Scientist: A lone aspartate sits in a loop within an otherwise helical site on our target, the anti-anti-sigma regulatory factor from Streptomyces.

The target's sequence is MNHHYRLTPHLVVVLEDVVDIGNVHEVQRWMCAVARTGEHRSVVADVRSPLLTSTALHMLFAFQGVVNDEGRSLSLLVRHPLALKVLRLTDLHAAFHLVPALPEPLGAAKVRGWG

The starting nanobody, numbered sequentially along its chain, is QVQLVESGGGLVQAGGSLRLSCAVSGRTYNIFAMGWFRQAPGKEREFVATILWFSGRPLYADSVKGRFTISRDTAKNMVFLQMNSLKIEDTALYYCAVMSGPDIDNQRSPSGYKYWGQGTQVTVSS

The two are predicted to dock like this:
Amino acid sequence: MNHHYRLTPHLVVVLEDVVDIGNVHEVQRWMCAVARTGEHRSVVADVRSPLLTSTALHMLFAFQGVVNDEGRSLSLLVRHPLALKVLRLTDLHAAFHLVPALPEPLGAAKVRGWG
Amino acid sequence: QVQLVESGGGLVQAGGSLRLSCAVSGRTYNIFAMGWFRQAPGKEREFVATILWFSGRPLYADSVKGRFTISRDTAKNMVFLQMNSLKIEDTALYYCAVMSGPDIDNQRSPSGYKYWGQGTQVTVSS
């Protein structure tokens, strides 16, 4: 289930579900709502789903635009090696700030729930 | 919205050069790629060149490869097309276009581009 939490100074948005045409609008609305409630200058999208669809990539790129327009940064953590390899082979990695891992927590607090 | 303004068109002799410019204004945070297309009278809009916004990797139509160079300035939200060794068949209305999402399979197709300029005329004479 998709969720979010703080990893000070970062807001972490976790995408566990495969994002496709059937849920993309709801997921995007939720991500934007979560980002609006915080003051974090750094947002990390932790992509845990095994499949990174074209629809998901469009959504993430649009979300990055919104975050950047507010003077904030988005980092993308892609957990599955095949998805990461496809991004690099297609040069899509250049469109995102990819990170290899979450930063070391300084006092992480997990905010419950999506929805 | 996003607005596109082309400039730099004109009349030039065959073998000459022109540099087209396109400025993007408005809500610009969704630029994935920028491209140039052209349309001669009575013909369909034809792909010329495109550039991935973040990487700077270009793609060219075979008919212009080696003669045209696309470049961009991400700080100014501008794209350029340097056209060298111009031929009469390069005569067309040249359009700037923005791809607003990672539609990689449609980089050479007008269907991959959401926002379009009004075009700038390039006329090559003998």

Colleague: Every structure and outcome here is computed from a model's judgment of the interface, and none is measured. The starting nanobody has no dependable predicted placement on the target.

Scientist: What does S55L, in the binder's CDR2, do?

Colleague: Computed binding goes down. Neither the serine nor the leucine version settles into a clear position, so contacts cannot explain why.

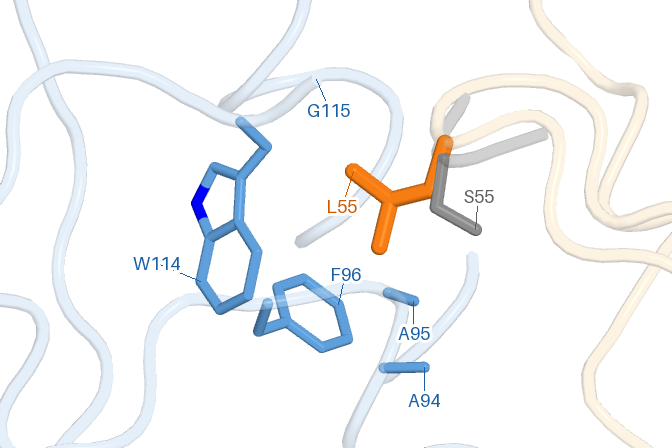
S55L near target A94, A95 and F96, with the old binder overlaid on the new pose, the old side chain gray, the new orange and the target's residues blue. These views use one predicted model apiece and draw its polar contacts as dashes; only those that persist from model to model count as bonds in the text.

Scientist: And N30F, in CDR1?

Colleague: It is more likely to bind, by the model, and becomes the working design. A defined pose appears, with the phenylalanine against target G65 and V66. Glycine leaves room on a protein's surface, which may suit a broad, nonpolar ring.

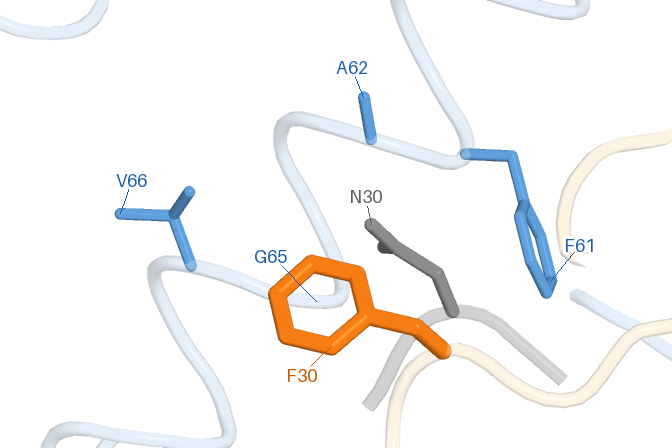
N30F beside target F61, A62, G65 and V66.

Scientist: Next come Y29Q in CDR1 and S100Y and D103E in CDR3.

Colleague: That combination is far inferior by the score. Y29 had rested on target N68 and D69, while S100 grazed target F61 and D103 grazed target H58. The pose becomes uncertain, and no one mutation can be singled out.

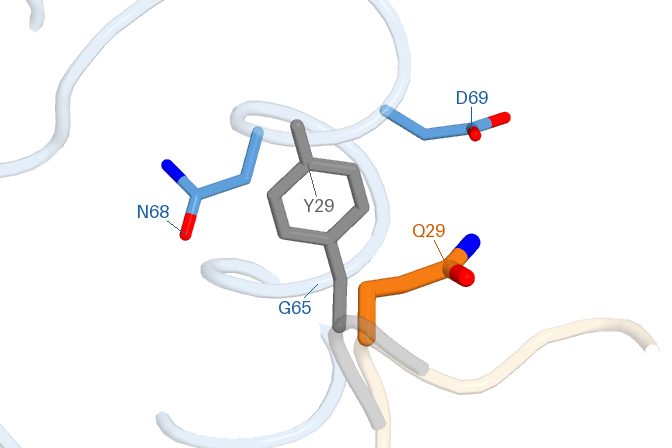
Y29Q with target G65, N68 and D69.

Scientist: What about P102A alone, in CDR3?

Colleague: Computed binding drops sharply. The proline nestles among target L57, H58, F61 and L92, whereas alanine yields no reliable placement. It probably fills too little of this largely hydrophobic patch, and may loosen the loop.

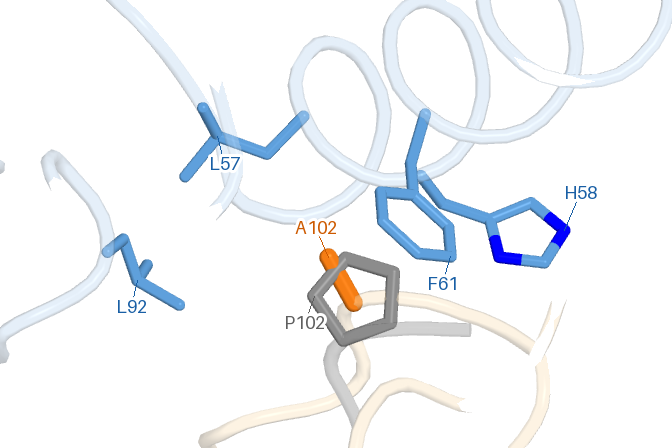
P102A among target L57, H58, F61 and L92.

Scientist: How do S100T and I104L fare, both in CDR3?

Colleague: The pair is superior by the score, and both join the working design. Threonine only brushes target F61, as serine did. Leucine keeps isoleucine's contact with target T90 and adds L92. Its different branching may fit better, though this round does not separate the mutations.

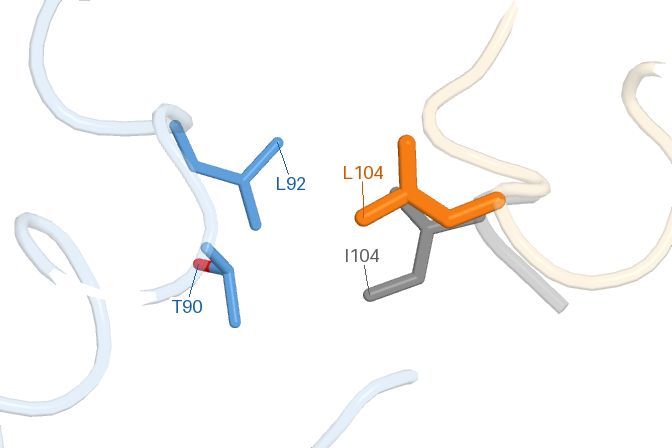
I104L next to target T90 and L92.

Scientist: Suppose F30M, F54I and L104G come together, one in each CDR?

Colleague: The nanobody is much less likely to bind, by the model, and has no clear pose. F30 lay on target G65 and V66, F54 on target F61, A94 and A95, and L104 on target T90 and L92. Losing two rings and a leucine plausibly strips away too much nonpolar surface.

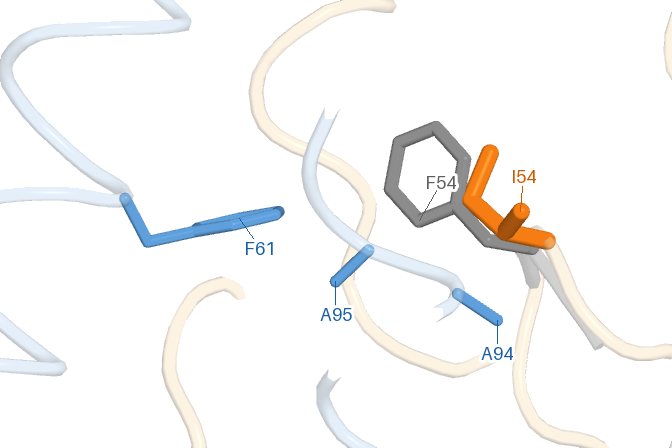
F54I overlaid on the earlier pose, with target F61, A94 and A95.

Scientist: What happens with L52R, in CDR2?

Colleague: Computed binding falls steeply. Leucine just reaches target D91, the loop aspartate, so a positive charge looks reasonable. Yet the arginine variant finds no settled position, and the contacts do not say why.

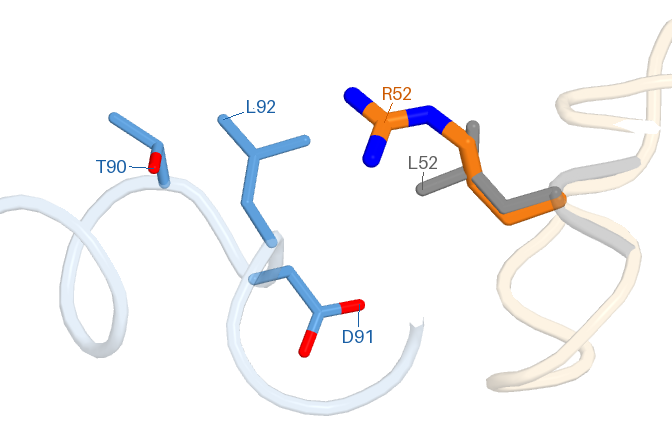
L52R overlaid on the earlier pose, with target T90, D91 and L92.

Scientist: And Y29N, in CDR1?

Colleague: By the score, it is far inferior. Tyrosine leans on target N68 and D69, and with the shorter asparagine the placement becomes doubtful. This particular pose may depend on the ring's reach.

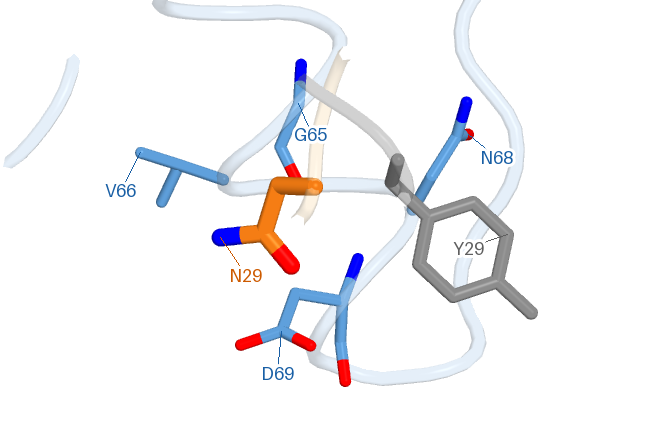
Y29N overlaid on the earlier pose, with target G65, V66, N68 and D69.

Scientist: Take P102I with R108G, both in CDR3.

Colleague: The result is less likely to bind, by the model. Isoleucine keeps target L57, F61 and L92 and adds F96, but loses proline's packing and backbone hydrogen bond with target H58. That loss may matter. Position 108 makes no lasting target contact either way, though glycine could affect the loop's shape.

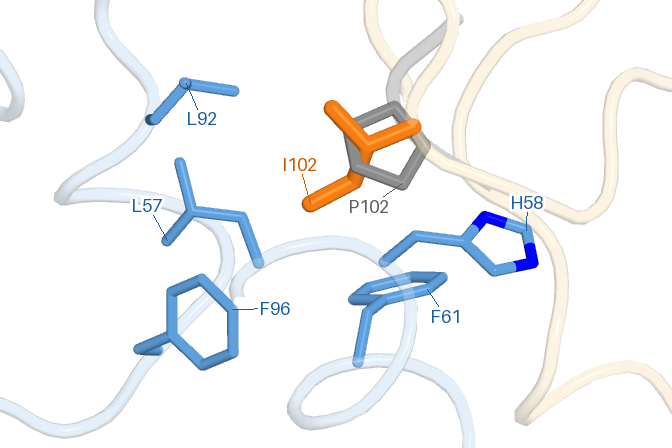
P102I among target L57, H58, F61, L92 and F96.

Scientist: What of R27S in CDR1, with L52N and S55W in CDR2?

Colleague: Computed binding goes down a long way, and no trustworthy pose remains. R27 had a salt bridge with target D69, S55 hydrogen-bonded to target D91, and L52 lightly touched that same aspartate. Disturbing the partners of both acidic residues is a possible cause.

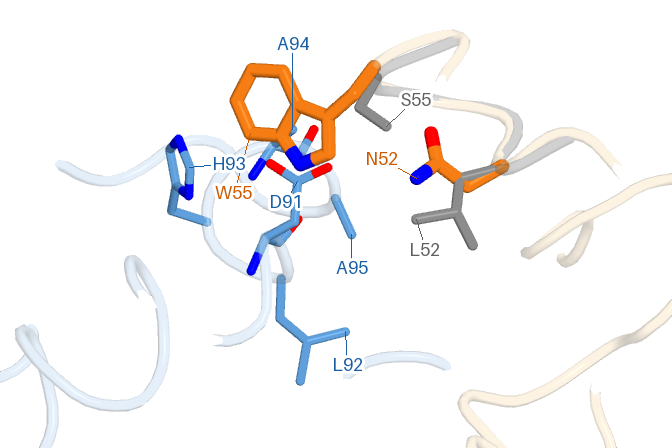
S55W and L52N overlaid on the earlier pose, near target D91, L92 and H93.

Scientist: Does N106L, in CDR3, change anything?

Colleague: It is about level by the score, and is not kept. Neither side chain holds a steady contact with the target. Binder D103 gains a hydrogen bond to target H58, with no evident benefit.

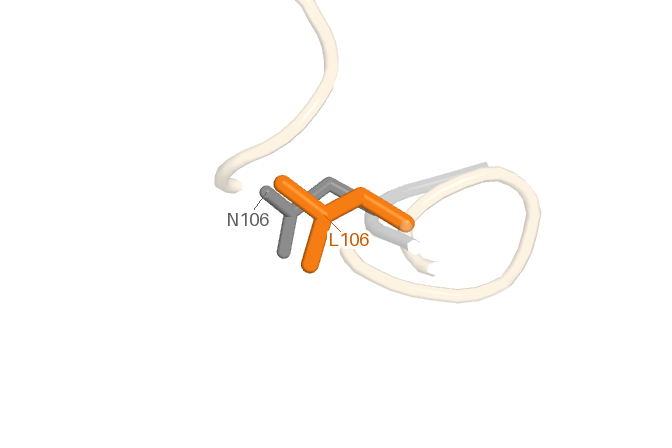
N106L, with no target residue close enough to draw.

Scientist: How about R57F in CDR2, plus T100Y and D103L in CDR3?

Colleague: The model makes that far less likely to bind, with an unresolved pose. R57 lay against target D91 and formed a salt bridge with it, which phenylalanine cannot do. T100 and D103 only skimmed target F61 and H58, but their replacements may contribute too.

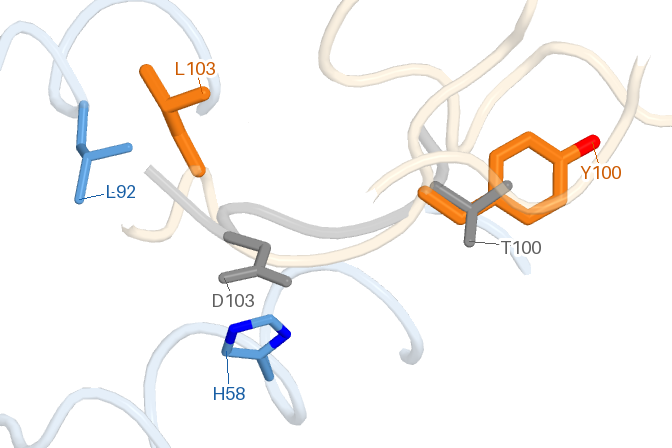
D103L and T100Y overlaid on the earlier pose, with target H58 and L92.

Scientist: Then F54S in CDR2 with D103N in CDR3?

Colleague: Here computed binding plunges, and the placement is unclear. F54 covered target F61, A94 and A95, a nonpolar surface that a small, polar serine would probably suit poorly. D103 had only a glancing contact with target H58, but its role is not isolated.

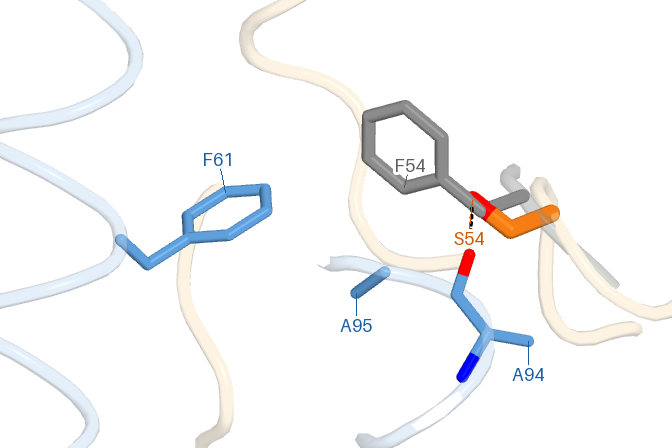
F54S beside target F61, A94 and A95.

Scientist: What do F30Y in CDR1 and R57I in CDR2 give?

Colleague: A design far inferior by the score, without a firm pose. Tyrosine adds a hydroxyl to the ring that met target G65 and V66, and isoleucine removes the charge that paired with target D91. Either could be responsible.

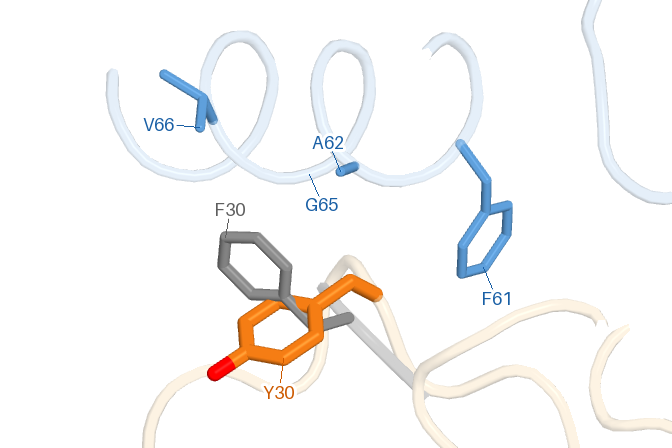
F30Y overlaid on the earlier pose, with target F61, A62, G65 and V66.

Scientist: And three in a row along CDR3: T100V, G101T and P102L?

Colleague: Binding becomes much less likely, by the model, and the pose is no longer dependable. T100 and G101 brushed target F61, with G101 also near target H58, while P102 sat in the hydrophobic patch and hydrogen-bonded to H58 through the backbone. Replacing glycine and proline together may reshape the loop.

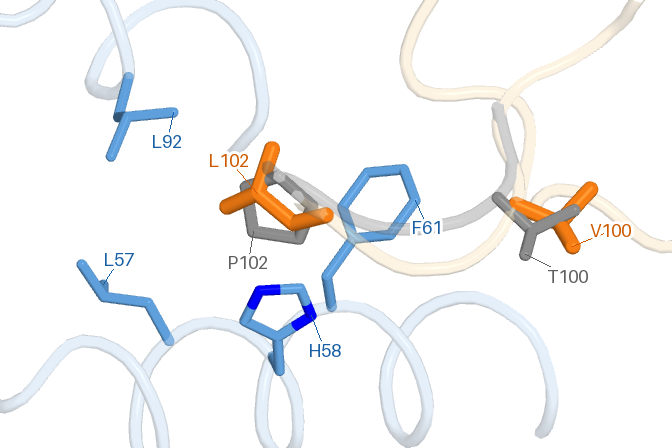
P102L and T100V overlaid on the earlier pose, with target L57, H58, F61 and L92.

Scientist: Consider F30Y and F32L in CDR1, with F54Y in CDR2.

Colleague: Computed binding is far lower, with no convincing placement. F30 met target G65 and V66, F32 met target F61 and L92, and F54 met target F61, A94 and A95. Two added hydroxyls and a lost ring may be a poor match for these greasy surfaces.

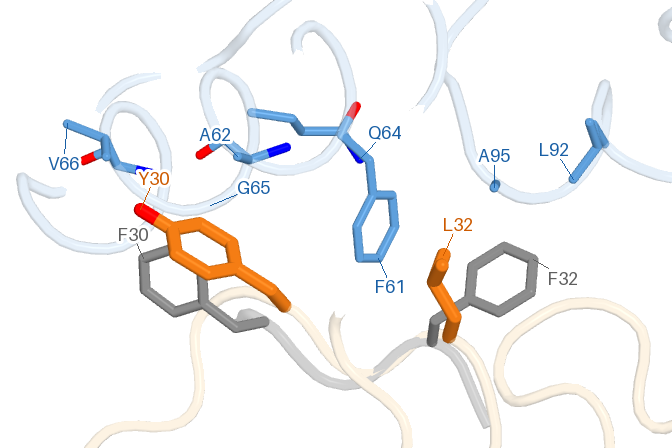
F30Y and F32L overlaid on the earlier pose, near target F61, G65, V66 and L92.

Scientist: What if F30N restores the original CDR1 residue?

Colleague: The reversion is far inferior by the score. The contact with target G65 and V66 disappears along with the defined pose. This single mutation supports the inference that the ring helps anchor the binder.

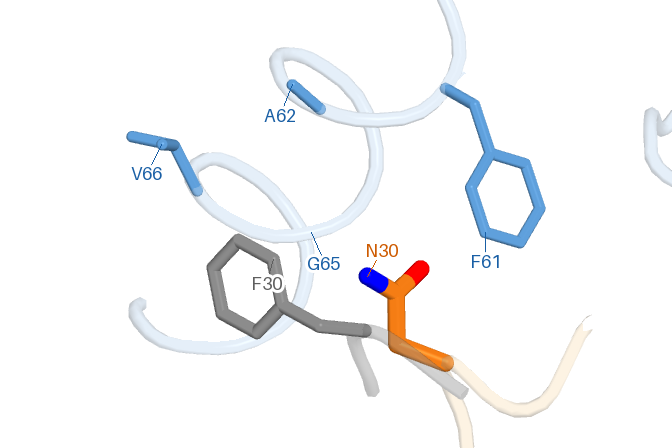
F30N beside target F61, A62, G65 and V66.

Scientist: What about Y29N, L52R and P102I together, across the three CDRs?

Colleague: Computed binding goes up greatly, and this becomes the working design. The binder shifts. Position 29 leaves target N68 and D69 and just brushes target F61. Where leucine grazed target D91, R52 packs against it, forms a salt bridge and hydrogen-bonds to the backbone of target L89 and T90. I102 keeps proline's packing on target L57, H58 and L92, trading F61 for S54 and T90.

Binder F30 also moves from target G65 and V66 onto H58, F61 and L92, while binder F32 leaves F61. Y29N and L52R each scored much lower alone, and P102I scored lower alongside R108G, so the three probably depend on one another in the new pose.

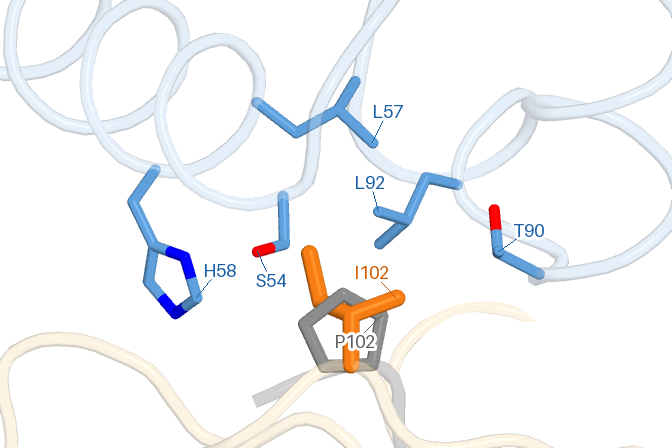
P102I with target S54, L57, H58, T90 and L92, the old binder overlaid on the new pose.

Scientist: Which design comes out best overall?

Colleague: That last one, carrying Y29N, N30F, L52R, S100T, P102I and I104L. By the model, it is far more likely to bind than the start, and its interface is confidently predicted.

Its sequence is QVQLVESGGGLVQAGGSLRLSCAVSGRTNFIFAMGWFRQAPGKEREFVATIRWFSGRPLYADSVKGRFTISRDTAKNMVFLQMNSLKIEDTALYYCAVMTGIDLDNQRSPSGYKYWGQGTQVTVSS

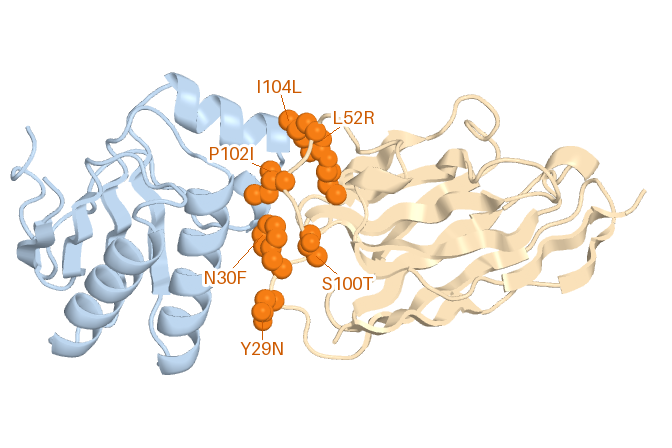
The whole final complex, with the target pale blue, the binder pale orange and side chains that differ from the start as orange spheres.

Scientist: So what does this target want from a binder?

Colleague: The predictions favor a polar clasp on target D91, with salt bridges from binder R52 and R57 and a hydrogen bond from binder S55. Beside it, they favor phenylalanines at binder positions 30, 32 and 54, all meeting target L92, with F30 and F54 also covering target F61. In CDR3, the branched, nonpolar I102 and L104 together cover target L57, L89, T90 and L92, while T100 makes a backbone hydrogen bond to target H58.

They argue against shrinking those nonpolar side chains, making the rings more polar or removing D91's partners, though much of that evidence comes from combined mutations. Avoid judging a substitution apart from its pose, since arginine at 52 is favored only in company with N29 and I102.